The target is a cytosolic protein from Eubacteriales, and the sequence used here may be a single domain of it. The binder, a nanobody, sits on a helical stretch where acidic side chains lie beside a nonpolar patch, and reaches into the neighbouring loops.

Target sequence: MTHSSVGDFTYNPKTGAVSKMKGGGHGQANIEFLEANGLEYNIVKVYDNGVRIGNIPDHKVKAKRTGTNQSWFPESWSESDIAKAGAYIGNLLENVNAADGVTVFGNYNGVRVGVIRTNGRISTIFPDAASQP

Starting nanobody: DVQLVESGGGLVQPGGSLRLSCAASGFISSLYVMGWFRQAPGKEREFIGAIIVRFGLTFYAVSVKGRFTISRDNSKNTLYLQMNSLRPEDTAVYYCAATTGKSFRSAEEIFYWGQGTLVTVSS

The two are predicted to dock like this:
Amino acid sequence: MTHSSVGDFTYNPKTGAVSKMKGGGHGQANIEFLEANGLEYNIVKVYDNGVRIGNIPDHKVKAKRTGTNQSWFPESWSESDIAKAGAYIGNLLENVNAADGVTVFGNYNGVRVGVIRTNGRISTIFPDAASQP
Amino acid sequence: DVQLVESGGGLVQPGGSLRLSCAASGFISSLYVMGWFRQAPGKEREFIGAIIVRFGLTFYAVSVKGRFTISRDNSKNTLYLQMNSLRPEDTAVYYCAATTGKSFRSAEEIFYWGQGTLVTVSS
């Protein structure tokens, strides 16, 4: 579950140093990878259930550089927890036939989780930045 | 306090392989990142790669990516560096390093160093 947990990055071609975040990165592993590689992140709000929202100034996607468009699952959630949430929500009867690229939602262990399919498979799992219980 | 002791250095021919070990002891539960640096004669210490202890996530300098692999044995508190396809330019003293801080941007944020083990790659 590397995309949704640690996320994807670009690298400086001359030095090999981590350069910018490309996408995903909704687990605590993302935050720790950002910190270890000296990339800034800002937590703007923490929901009561532990979901965090904010931004990553060194993100390739402009909308993620400021404001609250990046979300992270609660710190205690493992990559396994994220994967289980995605499988549960994506396979609910109301969600299982969603078209590729369509975001579906549901609740798992007190967190409102969004799931997106790509090529018929669950590809992106993230906590809803706009609404939590 | 944390102590780091490297072993496994030696002489190896180009194209060969070598595995370095770093035994960690003391208050190791506080370690955030462990990794490897090297220093060739007359050069500054060069970052090789690291592992984020909590998640087992590794990252590497471009010069070694694909050739070197970092792993950790949690039961023995030992960090490994598997070096494959060795080249003469890999000749250096290899240092194990660890930090309790969360930033890895400068050497001053690395709180613990081993004493180093020499790797020589030569015909």
């Amino acid at each position: 579950m590397t995309h949704s947990s640690v996320g994807d990055f670009t690298y400086n071609p001359k030095t090999g140093a981590v350069s910018k975040m490309k996408g995903g990165g909704h687990g605590q592993a993302n935050i720790e990878f950002l910190e270890a590689n000296g990339l800034e992140y800002n937590i703007v709000k923490v929901y009561d259930n532990g979901v965090r929202i904010g931004n990553i100034p060194d993100h390739k996607v402009k909308a993620k550089r400021t404001g609250t468009n990046q979300s992270w699952f609660p710190e205690s959630w493992s990559e396994s927890d994220i994967a289980k949430a995605g499988a549960y929500i994506g396979n609910l009867l109301e969600n299982v036939n969603a078209a590729d690229g369509v975001t579906v939602f549901g609740n798992y262990n007190g967190v409102r989780v969004g799931v997106i399919r790509t090529n018929g498979r669950i590809s992106t799992i993230f906590p809803d930045a706009a609404s939590q219980p | 306090d944390v102590q780091l002791v490297e072993s496994g250095g030696g002489l190896v021919q180009p194209g060969g392989s070598l595995r370095l070990s770093c035994a960690a002891s003391g208050f190791i539960s506080s370690l955030y990142v462990m990794g490897w640096f090297r220093q060739a004669p007359g050069k500054e210490r060069e970052f090789i790669g690291a592992i984020i202890v909590r998640f087992g996530l590794t990252f590497y300098a471009v010069s070694v990516k694909g050739r070197f692999t970092i792993s950790r044995d949690n039961s023995k508190n030992t960090l490994y560096l598997q070096m494959n396809s060795l080249r003469p330019e890999d000749t250096a003293v290899y240092y194990c390093a660890a930090t309790t801080g969360k930033s890895f941007r400068s050497a001053e944020e690395i709180f613990y160093w081993g004493q180093g083990t020499l790797v020589t790659v030569s015909s």

Residues are numbered sequentially along each chain, not by an antibody scheme. The site centres on target Gln28, Ala29, Glu32, Phe33, Glu35, Ala36 and Asn37, with Val6, Thr15, Gly16, Gly38 and Glu75 around them. All structures and binding outcomes described here come from computation, and none has been measured. Each variant is made by substituting nanobody residues in the best design so far and is compared with that design.

The first variant combines Arg54→Lys in CDR2 with Arg105→Thr in CDR3. Arg54 forms salt bridges with target Glu32 and Glu75 and hydrogen-bonds to the Glu75 backbone, while Arg105 only grazes target Gly38. The variant scores far below the start and has no reliable modelled placement. Lysine keeps the charge but may not replace arginine's branched hydrogen bonding, though either substitution could be responsible.

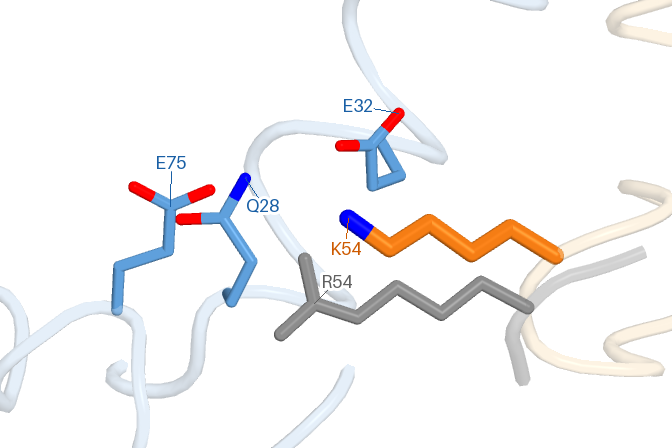
Arg54→Lys beside target Gln28, Glu32 and Glu75, with the old side chain gray, the new one orange and target residues blue. Dashes in these pictures mark polar contacts in a single prediction; the description keeps to bonds found in a majority of the models.

Lys102→Arg and Arg105→Gly both alter CDR3. Lys102 lies against target Glu35 and shares a backbone hydrogen bond with target Ala36, and Arg105 brushes target Gly38. The predicted effect is strongly negative, so the start stays. No dependable complex emerges; glycine may loosen the loop, or the larger arginine may fit poorly.

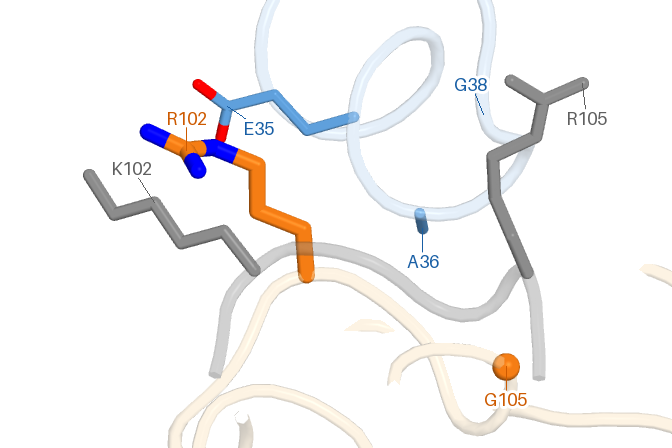
Lys102→Arg and Arg105→Gly, overlaid on the earlier pose, with target Glu35, Ala36 and Gly38.

Next come Tyr32→His in CDR1 and Glu109→Asp in CDR3. The binder's Tyr32 rests on the target's Glu32 and hydrogen-bonds to its Glu35, whereas Glu109 has no lasting target contact. This variant ranks higher, and both substitutions are carried forward. His32 hydrogen-bonds to target Glu32, and Asp109 still has no steady partner. A smaller polar ring may suit this acidic edge, although the pairing does not isolate its effect.

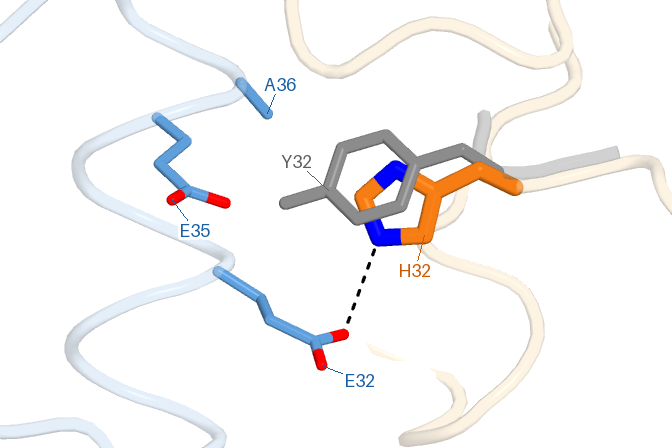
Tyr32→His with target Glu32, Glu35 and Ala36.

Phe55→Tyr adds a hydroxyl to a CDR2 ring that lies across target Gln28, Ala29 and Glu32. Predicted affinity falls sharply. Tyr55 touches the same residues, and framework Val62 even gains a backbone hydrogen bond with target Thr15, so the contacts do not explain the loss. One possibility is that the hydroxyl gives up water without finding a partner.

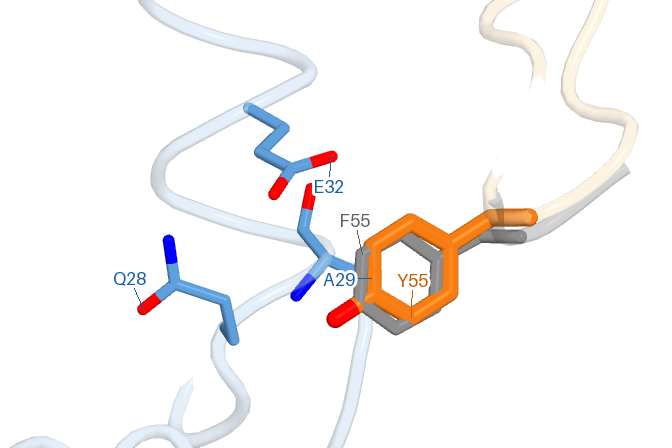
Phe55→Tyr with target Gln28, Ala29 and Glu32.

Lys102→Arg is now paired with Arg105→Tyr. In the best design so far, Lys102 has a salt bridge to target Glu35 alongside its earlier contacts, and Arg105 rests against target Asn37 and Gly38. The variant ranks lower and is set aside. Arg102 keeps lysine's contacts and adds a salt bridge to target Glu32, while Tyr105 still meets Asn37 and Gly38. These contacts give no clear reason for the decline, and an extra modelled salt bridge evidently does not guarantee a gain.

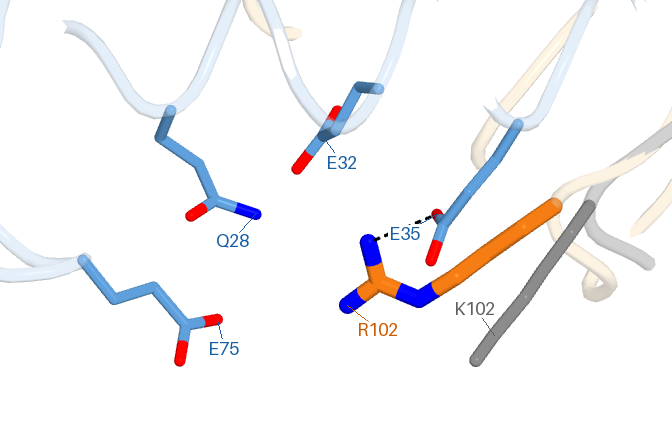
Lys102→Arg with target Gln28, Glu32, Glu35 and Glu75.

Leu57→Val and Ser103→Ala each trim a side chain. Leu57 in CDR2 contacts target Val6 and Phe33, and Ser103 in CDR3 only skims target Glu35 and Ala36. The pair is predicted to be advantageous and joins the best design so far. Both new residues keep the same neighbours, while binder Arg54 loses its salt bridge to target Glu32, so the contacts do not account for the gain. Valine may cover the nonpolar patch with less flexibility to lose, or alanine may suit the loop better.

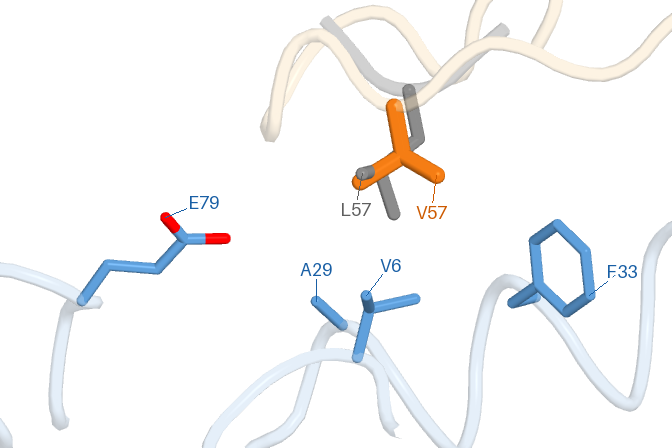
Leu57→Val with target Val6, Ala29, Phe33 and Glu79.

Another variant carries Phe59→Leu and Lys102→Ser. Phe59 in CDR2 sits against target Phe33, Ala36 and Asn37, and Lys102 pairs with target Glu35. It scores far below the best design so far, with no trustworthy bound arrangement. Leucine lacks the flat aromatic face and serine cannot form the salt bridge, so both may contribute.

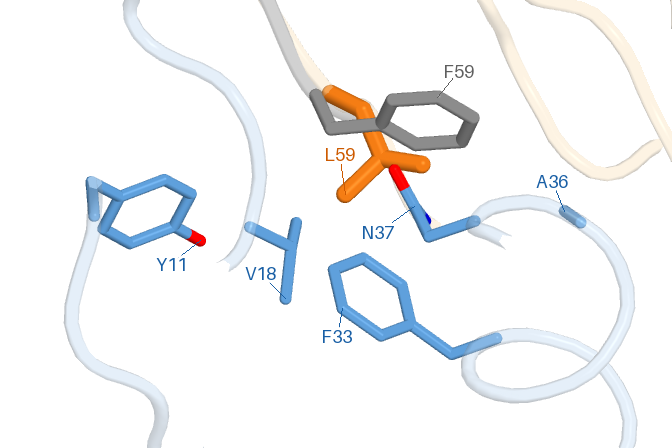
Phe59→Leu, overlaid on the earlier pose, with target Tyr11, Val18, Phe33, Ala36 and Asn37.

Phe55→Val with Arg105→Leu replaces the ring over target Gln28, Ala29 and Glu32 and the arginine beside target Asn37 and Gly38. The predicted effect is heavily negative. The nanobody's position becomes uncertain; valine is probably too short to cover the same surface, and removing a positive charge near an acidic site may add to the cost.

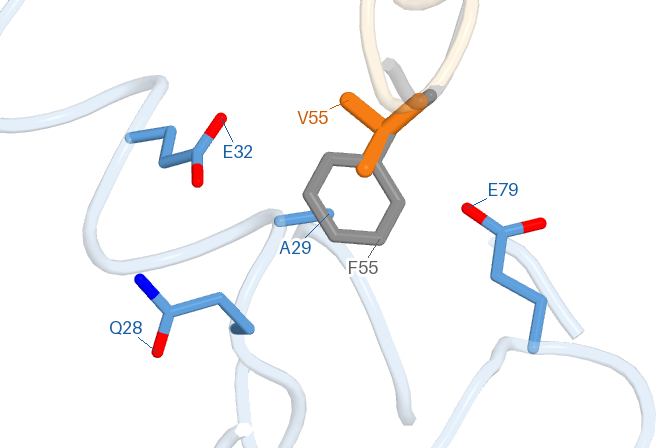
Phe55→Val, overlaid on the earlier pose, with target Gln28, Ala29, Glu32 and Glu79.

Phe55→Lys and Lys102→Tyr put a charge where a ring meets target Gln28, Ala29 and Glu32, and a ring where a charge meets target Glu35. This variant ranks much lower and yields no credible complex. Overall charge is unchanged, which suggests that the location of charged and aromatic groups matters.

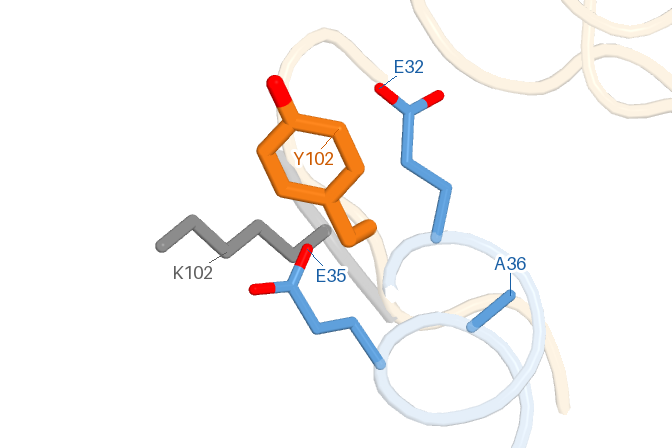
Lys102→Tyr, overlaid on the earlier pose, with target Glu32, Glu35 and Ala36.

Ile52→Ala and Phe59→Met both fall in CDR2, where Ile52 touches target Glu32 and Phe33, and Phe59 touches target Phe33, Ala36 and Asn37. Predicted affinity drops steeply. New contacts cannot be assigned reliably, but a shortened side chain and a flexible replacement for a ring would plausibly weaken the nonpolar cover around Phe33.

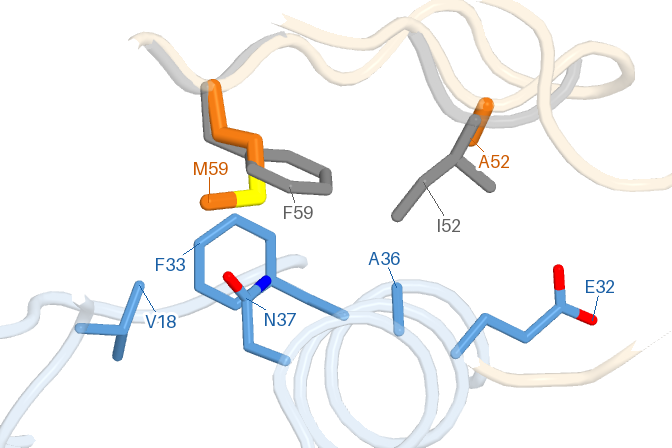
Phe59→Met and Ile52→Ala, overlaid on the earlier pose, with target Val18, Glu32, Phe33, Ala36 and Asn37.

Phe104→Ile changes a CDR3 residue whose backbone hydrogen-bonds to that of target Ala36. The substitution is predicted to be very damaging, and the binding geometry is left unresolved. Isoleucine could in principle make the same backbone bond, so that contact alone is no explanation. The ring may instead hold CDR3 in the shape that presents its backbone to the target.

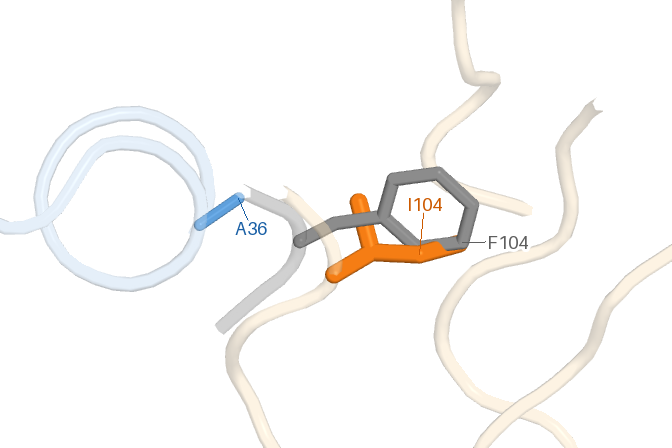
Phe104→Ile with target Ala36.

His32→Arg returns to CDR1, where the histidine no longer has a steady target contact in the best design so far. Predicted affinity rises, and the substitution is carried forward. Arg32 forms a salt bridge with target Glu35. As the only change, it accounts for the gain, probably because it offers a longer reach than histidine and a dependable positive charge that neither histidine nor tyrosine has.

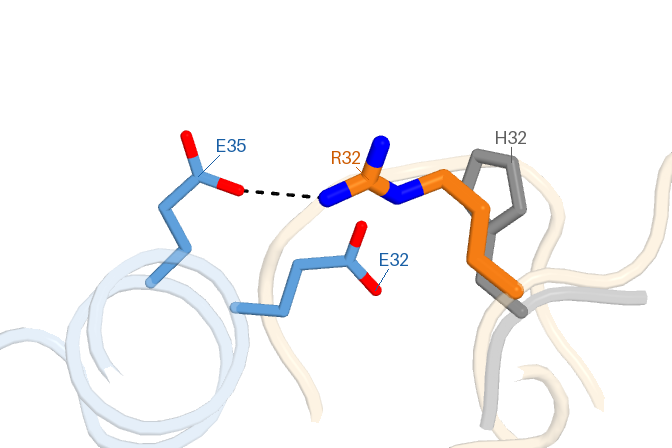
His32→Arg with target Glu32 and Glu35.

Lys102→Tyr and Phe104→Trp add aromatic bulk to CDR3. Both original residues hydrogen-bond through their backbones to target Ala36, and Lys102 also pairs with target Glu35. The variant scores far below the Arg32 design and cannot be placed with confidence. Loss of the salt bridge and distortion of the loop are both plausible causes.

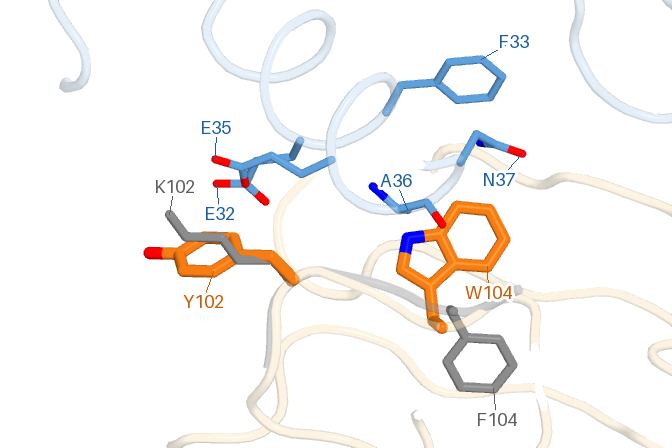
Lys102→Tyr and Phe104→Trp, overlaid on the earlier pose, with target Glu32, Phe33, Glu35, Ala36 and Asn37.

Lys102→Arg with Arg105→Ser alters the lysine at target Glu35 and Ala36 and the arginine at target Asn37 and Gly38. The predicted effect is strongly negative, with no well-defined interface. Arg102 costs less alongside Tyr105 than alongside glycine or serine, hinting that a large residue at 105 helps, although those variants have different parent designs.

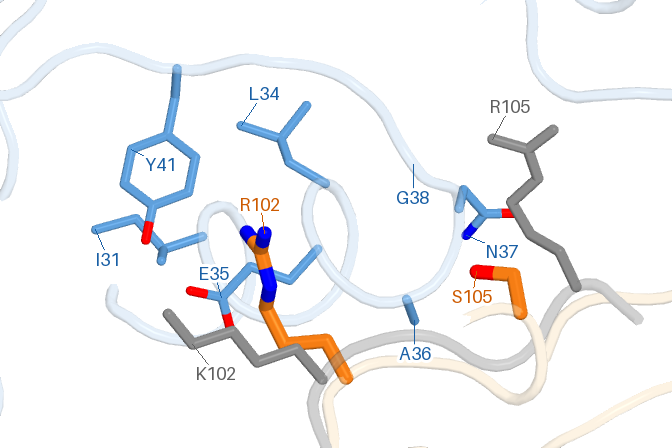
Lys102→Arg and Arg105→Ser, overlaid on the earlier pose, with target residues including Glu35, Ala36, Asn37 and Gly38.

Phe55→His and Phe104→Trp exchange rings for other rings. Phe55 covers target Gln28, Ala29 and Glu32, and Phe104 makes its backbone bond to target Ala36. The pair ranks far lower, and its modelled position is unreliable. Aromatic character alone seems insufficient: histidine may be too polar, tryptophan too large, or both.

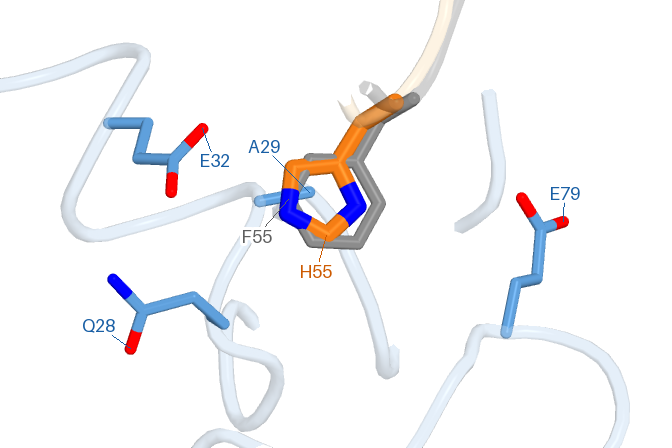
Phe55→His with target Gln28, Ala29, Glu32 and Glu79.

Phe59→Arg, on its own, puts a positive charge in place of the ring against target Phe33, Ala36 and Asn37. Predicted affinity falls a long way, and no convincing complex results. Although the wider site is acidic, these neighbours are uncharged and probably offer nothing to offset burying an arginine.

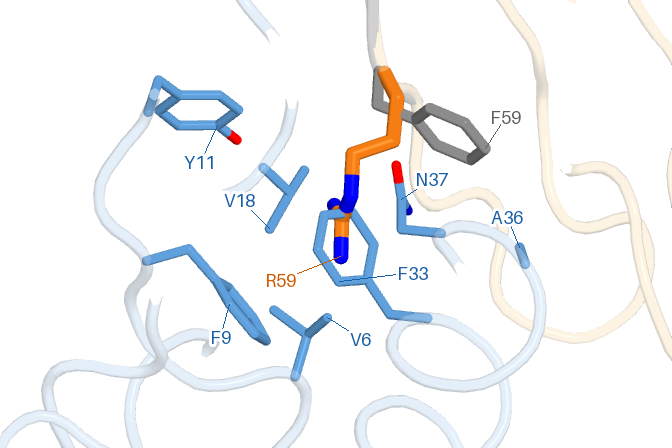
Phe59→Arg, overlaid on the earlier pose, with target residues including Tyr11, Phe33, Ala36 and Asn37.

Phe59→Tyr keeps the ring that meets target Phe33, Ala36 and Asn37 and adds a hydroxyl. It is predicted to be severely damaging. Tyr59 still touches Phe33 and Asn37 but loses Ala36, suggesting that making room for the hydroxyl shifts the ring out of a close fit.

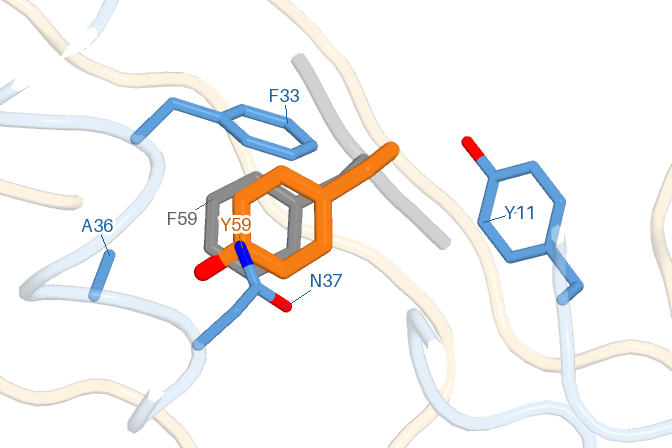
Phe59→Tyr with target Tyr11, Phe33, Ala36 and Asn37.

Phe59→Gly removes the side chain from target Phe33, Ala36 and Asn37 altogether. The variant scores far below the best design so far and has no dependable placement. Together with the arginine and tyrosine results, this points to a need for both the shape and the nonpolar character of phenylalanine.

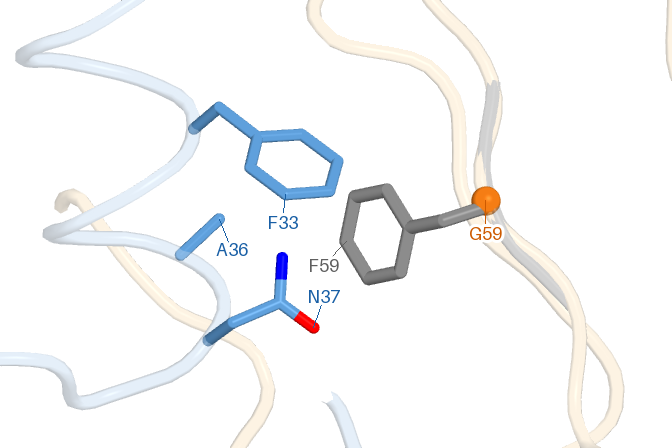
Phe59→Gly, overlaid on the earlier pose, with target Phe33, Ala36 and Asn37.

The best design overall is the one produced by His32→Arg. It differs from the start by Tyr32→Arg, Leu57→Val, Ser103→Ala and Glu109→Asp, ranks far higher, and has a confidently predicted interface.

Final nanobody: DVQLVESGGGLVQPGGSLRLSCAASGFISSLRVMGWFRQAPGKEREFIGAIIVRFGVTFYAVSVKGRFTISRDNSKNTLYLQMNSLRPEDTAVYYCAATTGKAFRSAEDIFYWGQGTLVTVSS

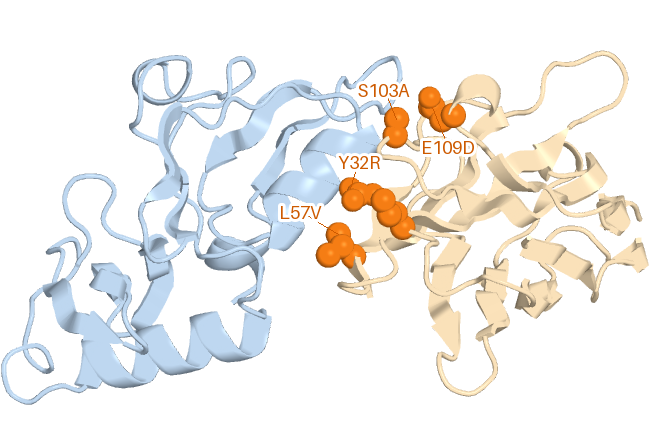
The whole final complex, with the target pale blue, the binder pale orange and the side chains that differ from the start as orange spheres.

Against this target, the predictions favor a nonpolar CDR2 face flanked by positive charges. Binder Phe55 covers target Gln28, Ala29 and Glu32, and Phe59 covers target Phe33, Ala36 and Asn37; even tyrosine is strongly disfavored at either position. Ile52 and Val57 complete the cover around target Phe33, while framework Val62 rests on target Thr15 and Gly16. Among the charges, Arg32 and Lys102 pair with target Glu35 and Arg54 with target Glu75. In CDR3, the backbones of Lys102 and Phe104 hold target Ala36, with phenylalanine much preferred to isoleucine at 104, and Arg105 lies along target Asn37 and Gly38. The preferences at binder positions 52, 54, 57, 102 and 105 are less certain because they rest on paired substitutions. The predictions argue against shrinking the phenylalanines at 55 and 59 or making them polar, against replacing Phe104, and, more tentatively, against exchanging Arg54, Lys102 or Arg105, even where the charge is kept.